# Fitting a minibinder to a DUF6950 protein

How do you grip a surface that mixes oily and polar chemistry? This site on a DUF6950 domain-containing protein sets leucine, methionine and proline beside glutamines and a charged arginine. Our 67-residue minibinder has to cover the nonpolar parts without stranding polar groups away from water. All structures and binding effects here are computed predictions, not experimental findings.

Target: MTPLYAEVNRWLATDHRWGVADCITLPADWVLRMTGADPAEDIRLTYGSAGEAQLAWRFFTDPLGCVAPRMDRCGLRVTTGPVAGDVGLLLISDGGPPMPHGALCLGGKWAVKTQASGVLAVDRPKIIAAWEVGYCAD

Starting binder: MIRKFINVATNEVVELDDDDLTAEPEPSVYLVDGELLALVTFVDKDGNEYVEVKDSDGHYKVYEKVR

This is the structural model for those sequences.
Amino acid sequence: MTPLYAEVNRWLATDHRWGVADCITLPADWVLRMTGADPAEDIRLTYGSAGEAQLAWRFFTDPLGCVAPRMDRCGLRVTTGPVAGDVGLLLISDGGPPMPHGALCLGGKWAVKTQASGVLAVDRPKIIAAWEVGYCAD
Amino acid sequence: MIRKFINVATNEVVELDDDDLTAEPEPSVYLVDGELLALVTFVDKDGNEYVEVKDSDGHYKVYEKVR
Repeated sequence: MTPLYAEVNRWLATDHRWGVADCITLPADWVLRMTGADPAEDIRLTYGSAGEAQLAWRFFTDPLGCVAPRMDRCGLRVTTGPVAGDVGLLLISDGGPPMPHGALCLGGKWAVKTQASGVLAVDRPKIIAAWEVGYCAD
Repeated sequence: MIRKFINVATNEVVELDDDDLTAEPEPSVYLVDGELLALVTFVDKDGNEYVEVKDSDGHYKVYEKVR
């Protein structure tokens, strides 16, 4: 079982919980696992709802301002051609107007942890930004 | 921290200390200049409702909470 497949299985087996296992923290778990650096180090456990994530971190109105500096501190480079194992910020509709979500690139589709719909595999989403993780499938 | 908000009832831009506000746990749907957006509603102690303004939005927009 590849590390990437194992990560998707971990997301599928994990209940959504803001601040612990959500669209922000789960992609950060993957970055931490692959690189040893945690882009969500100062964010985890600081919020318990979408509203609190916005209040604390402005994630929904300024997702790039929240995420990009943290990715940079972890040494992750921006990419416009994301590949399997890279992470990104996407605009995702989960029963309503689209909202920013962190996501994991699977190569053809993106895995996204949602509050209402579990783990989605999304084809050709609108991408706000993506970062190279350096995942190697061997 | 002082941030910019729009009062939903008046559509006035105000600066408020976010320590004085409570965020509703789930986003609501707003009609904003003809577009539907999911936005977090903030509430003060008097029950006034606000949404946060992005710094890059230099234009006044009309916000209407949709139910």

Each round mutates the template, the best design so far.

## 1. A23R, E26K and E52I

In the binder's loops, Ala23 touches target Gly51, Glu26 hydrogen-bonds to target Gln115, and Glu52 hydrogen-bonds to target Gln54 and salt-bridges to Arg58. Is the A23R, E26K, E52I variant predicted to bind more strongly?

Result: No, it appears to bind far more weakly. No reliable pose emerges. Losing two acids may hurt, but the mutations cannot be judged separately.

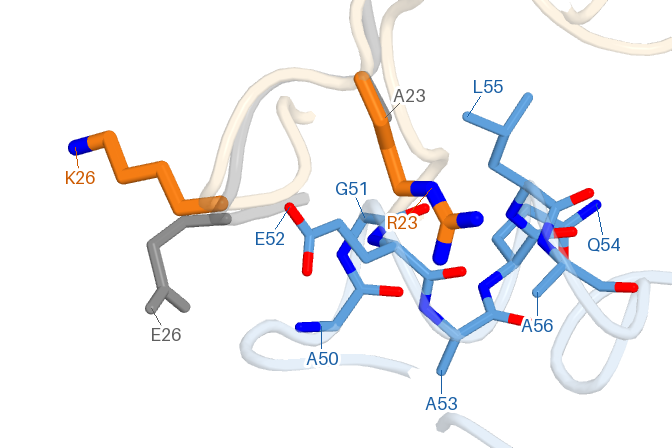
A23R and E26K overlaid on the template's pose, with old side chains gray, new ones orange and target Ala50 through Ala56 blue. The close-ups each come from a single predicted structure, whose polar contacts are dashed; the discussion ignores those that don't recur across predictions.

## 2. F42L

Phe42, on the binder's fifth strand, rests against target Gln54 and Leu55. How does F42L affect binding?

Result: Favourably: predicted binding improves greatly, and this becomes the template. Leu42 keeps only the Leu55 contact, while binder Ala23 gains contact with Leu55 and Asp18 loses it. A smaller hydrophobic side chain may fit this helix better.

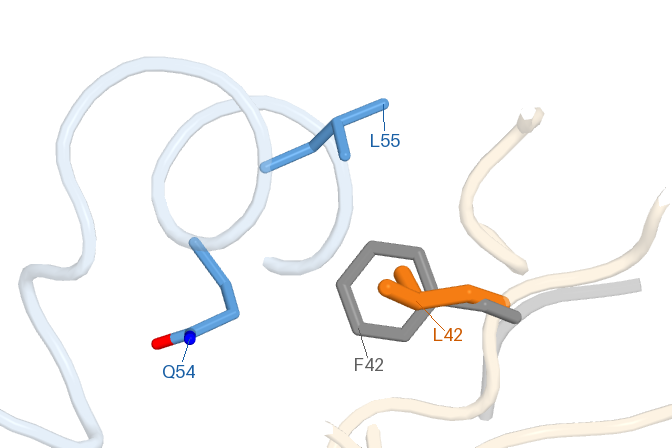
F42L beside target Gln54 and Leu55.

## 3. F5I

Phe5, on the binder's first strand, has no consistent target contact. Does F5I make the binder less effective?

Result: No, it is predicted to be more effective, so the mutation stays. Ile5 also lacks steady contact, but binder Arg3 now touches target Leu55 and regains a hydrogen bond to its backbone, suggesting an indirect benefit.

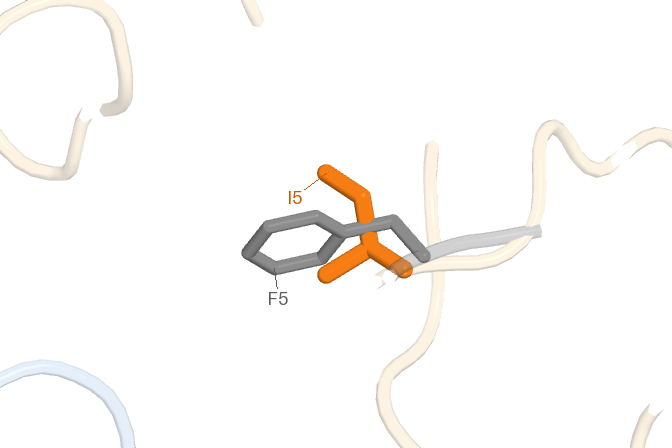
F5I, with no target residue close enough to draw.

## 4. E24Q

Binder loop residue Glu24 only grazes target Gly51. Does E24Q make this a weaker binder?

Result: Yes, far weaker in the prediction. Gln24 grazes the same glycine, so contacts do not explain the drop. The lost negative charge may matter.

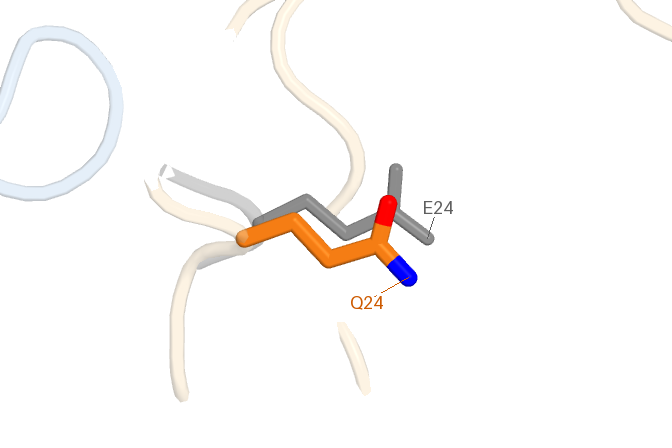
E24Q, with no target residue close enough to draw.

## 5. L37M

Leu37, on the binder's fourth strand, brushes target Pro97. Is the L37M variant predicted to bind more strongly?

Result: Yes, it appears to, and it becomes the template. Met37 makes the same marginal contact, leaving the gain unexplained.

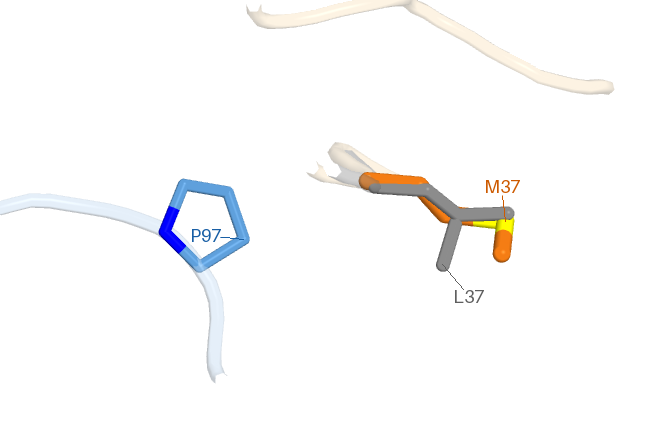
L37M near target Pro97.

## 6. E24R, P25E and E52A

Binder Glu24 skims target Gly51, Pro25 forms backbone hydrogen bonds with target Ala50 and Gly51, and binder Glu52 engages target Gln54 and Arg58. What do E24R, P25E and E52A together do to binding?

Result: Predicted binding suffers badly, and the binder's placement is uncertain. Losing proline's rigidity or either acid could contribute.

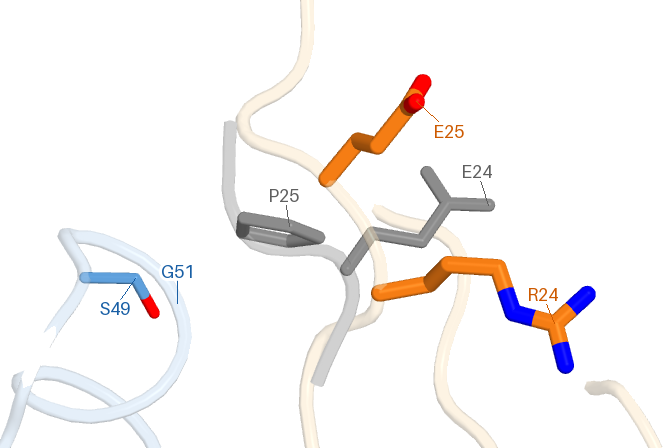
P25E and E24R overlaid on the template's pose near target Ser49 and Gly51.

## 7. E26R

Binder Glu26 hydrogen-bonds to Gln115 in a target loop. Does E26R render the binder less effective?

Result: Yes, it is predicted to be much less effective, with no dependable pose. Glutamate can accept a hydrogen bond from glutamine's amide, a role that the longer, positive arginine probably cannot fill.

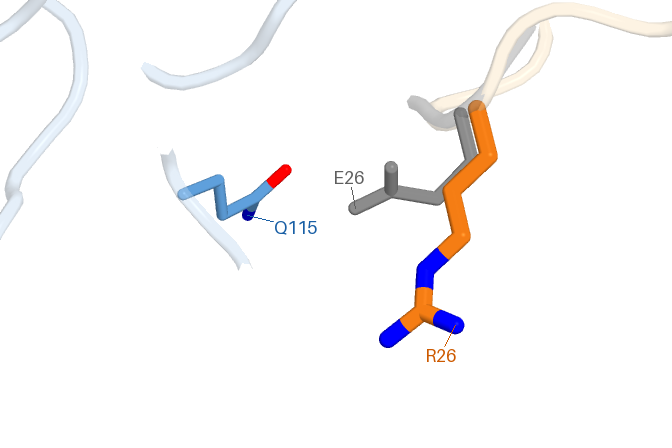
E26R beside target Gln115.

## 8. V29I

Val29, on the binder's third strand, leans against target Pro97. Does V29I weaken binding?

Result: No, predicted binding is about the same, and the template keeps valine. Ile29 still meets Pro97, so the extra carbon seems tolerated. Elsewhere, binder Lys54 loses packing against target Asp62.

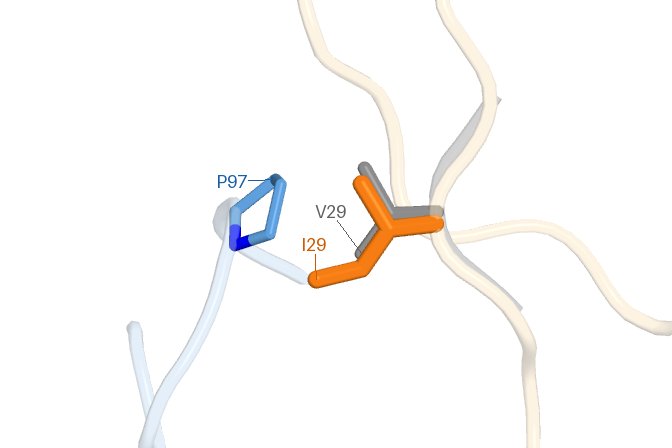
V29I beside target Pro97.

## 9. V40Y

Binder loop residue Val40 sits against Gly51 and Gln54 on the target helix. Is the V40Y variant predicted to bind more strongly?

Result: No, it appears far weaker and cannot be placed with confidence. Tyrosine's ring is probably too large for so close an approach.

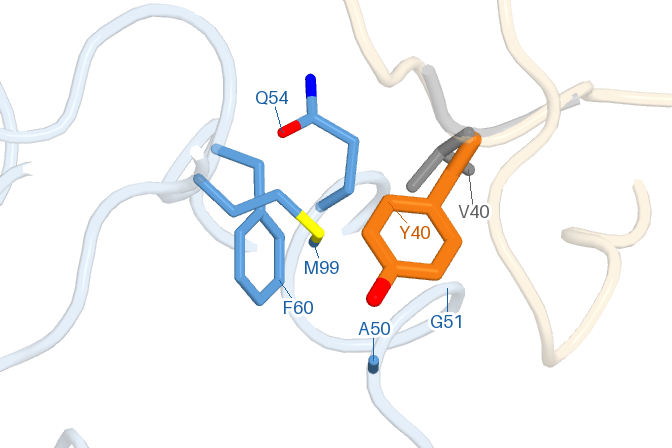
V40Y overlaid on the template's pose among target Ala50, Gly51, Gln54, Phe60 and Met99.

## 10. R3H, L36M and K54P

Arg3, on the binder's first strand, touches target Leu55 and hydrogen-bonds to its backbone, close to target Arg58. Binder Leu36, on the fourth strand, brushes target Pro97, and loop residue Lys54 salt-bridges to target Asp62. How do R3H, L36M and K54P affect binding?

Result: Favourably: predicted binding improves, and all three enter the template. His3 keeps the Leu55 interactions and lies against Arg58. Met36 still brushes Pro97, while Pro54 trades the salt bridge for contact with target Thr61. Binder Met1 now reaches target Trp57 and Arg58, and binder Asp18 returns to Leu55. Relieving repulsion between the arginines may help, though no mutation is tested alone.

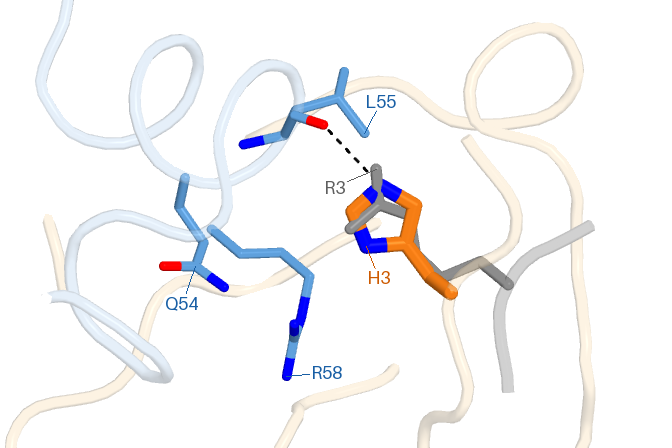
R3H beside target Gln54, Leu55 and Arg58.

## 11. A38Y

Ala38, on the binder's fourth strand, nestles against target Pro97 and Met99. Does A38Y make the binder less effective?

Result: Yes, it is predicted to be less effective. Tyr38 keeps both partners and adds target Gly96, but binder Met1, His3 and Glu26 lose their respective contacts with target Trp57, Arg58 and Gln115. The bulk may lever the binder out of position.

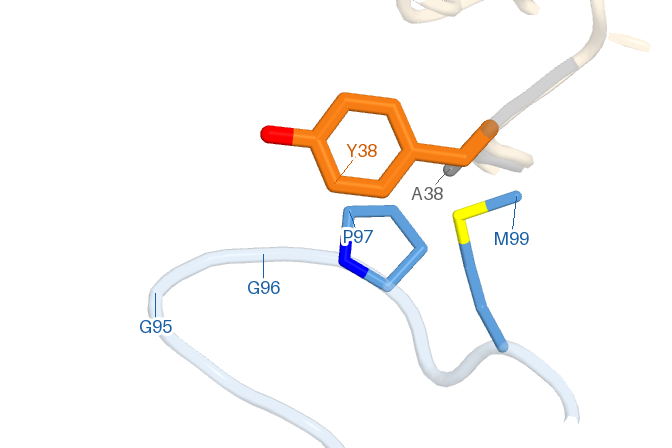
A38Y beside target Gly95, Gly96, Pro97 and Met99.

## 12. E52A

Binder Glu52 salt-bridges to target Arg58 and, in this template, touches and hydrogen-bonds to target Thr61. Does E52A make this a weaker binder?

Result: Yes, predicted binding is far weaker. Ala52 scarcely reaches target Gln54 and Thr61, and binder Met1 loses target Trp57. Alanine's methyl group replaces neither polar interaction, which likely explains the loss.

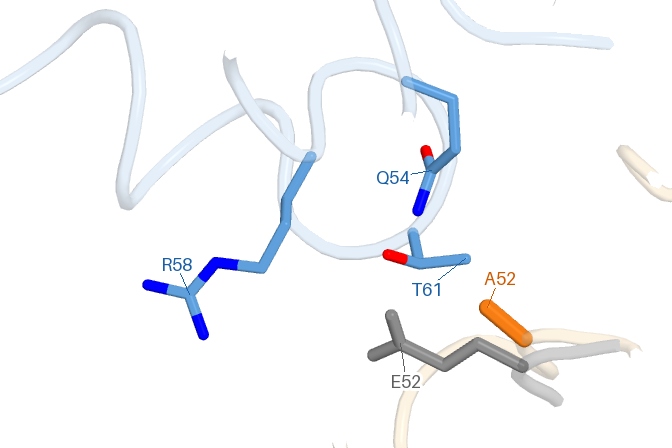
E52A near target Gln54, Arg58 and Thr61.

## 13. P27D

Binder loop residue Pro27 lies against target Ala50 and Met99. Is the P27D variant predicted to bind more strongly?

Result: No, it appears to bind far more weakly, without a convincing pose. Aspartate probably loosens the loop while forcing a charge against a nonpolar patch.

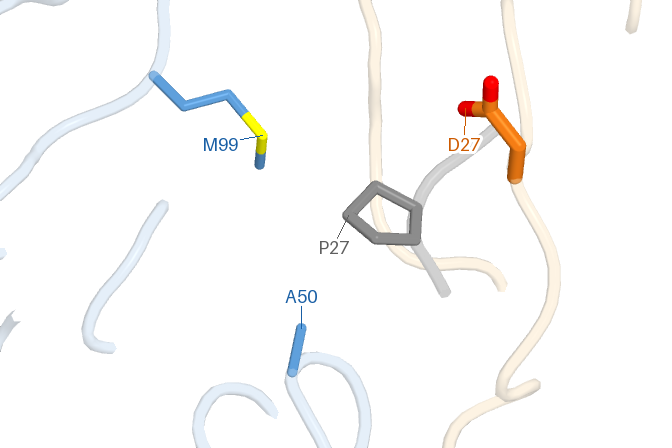
P27D overlaid on the template's pose beside target Ala50 and Met99.

## 14. E26D, A38S and V40N

Binder Glu26 hydrogen-bonds to target Gln115, Ala38 meets target Pro97 and Met99, and Val40 meets target Gly51 and Gln54. What is the effect of E26D, A38S and V40N?

Result: Unfavourable: predicted binding falls sharply, and the pose is unresolved. The shorter acid may miss its partner, or the new polar groups may resist burial, but the combination hides which matters.

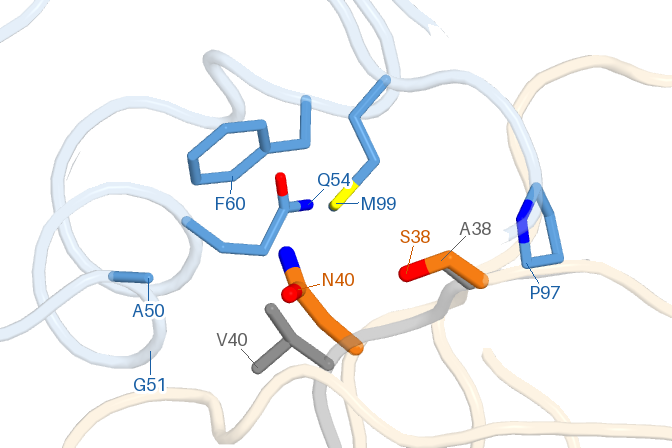
A38S and V40N overlaid on the template's pose near target Gly51, Gln54, Pro97 and Met99.

## 15. E52N

Binder Glu52 links to Arg58 and Thr61 in a target loop. Does E52N render the binder less effective?

Result: Yes, much less effective in the prediction, with no trustworthy pose. Asparagine is polar but shorter and neutral. Together with E52A, this suggests that the position needs glutamate's charge, its reach, or both.

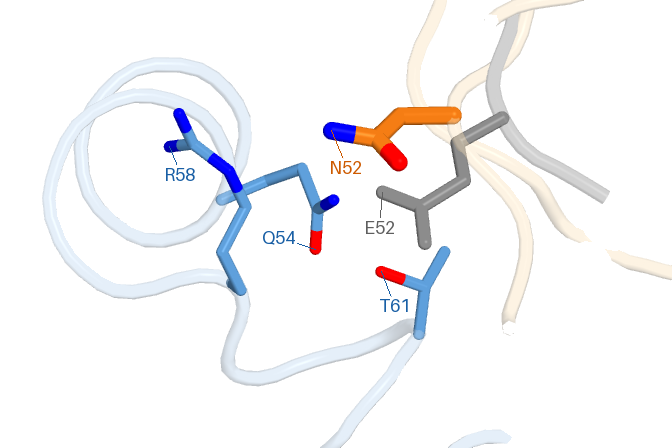
E52N near target Gln54, Arg58 and Thr61.

## 16. A23L

Binder Ala23 tucks against target Gly51 and Leu55. Does A23L weaken binding?

Result: Yes, modelled binding is far weaker, and no clear arrangement emerges. Leucine is also nonpolar, so crowding against the helix is the likely problem.

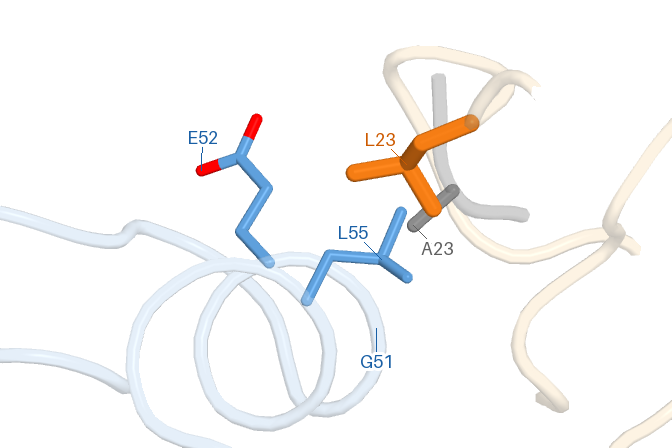
A23L beside target Gly51, Glu52 and Leu55.

## 17. L42G

Binder Leu42 contacts target Leu55. Is the L42G variant predicted to bind more strongly?

Result: No, it appears far weaker, and its placement is doubtful. Glycine has no side chain to cover Leu55 and may also destabilise the strand. Between phenylalanine and glycine, leucine seems to supply the best-suited volume.

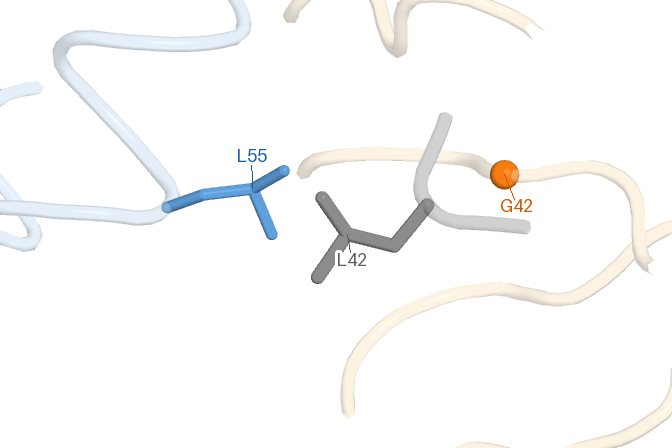
L42G beside target Leu55.

## What this target wants

The best design comes from round 10 and carries R3H, F5I, L36M, L37M, F42L and K54P. It is predicted to bind far better than the start, with a confidently modelled interface.

Final binder: MIHKIINVATNEVVELDDDDLTAEPEPSVYLVDGEMMALVTLVDKDGNEYVEVPDSDGHYKVYEKVR

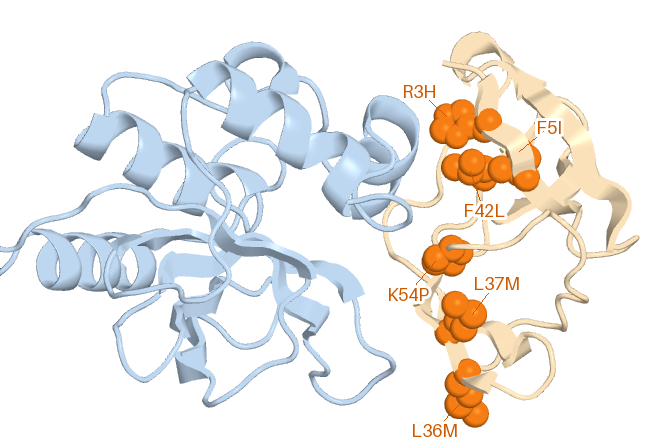
The final complex, with the target pale blue, the binder pale orange and side chains that differ from the start as orange spheres.

The predictions favour a compact, nonpolar fit. Against the target helix, that means alanine at binder position 23, valine at 40 and leucine at 42, with Pro25 supplying backbone hydrogen bonds. Around target Pro97 and Met99, they favour binder Pro27, a small Ala38, and valine or isoleucine at 29.

The preferred polar anchors are glutamates: binder Glu26 for target Gln115, and binder Glu52 for target Arg58 and Thr61. Binder Ile5, Glu24 and Met37 are also favoured despite little direct contact, while His3 is supported only as part of a combination.

The predictions argue against adding bulk at binder positions 23, 38 or 40, placing an acid at 27, removing the side chain at 42, or giving up the negative charge at 24, 26 or 52.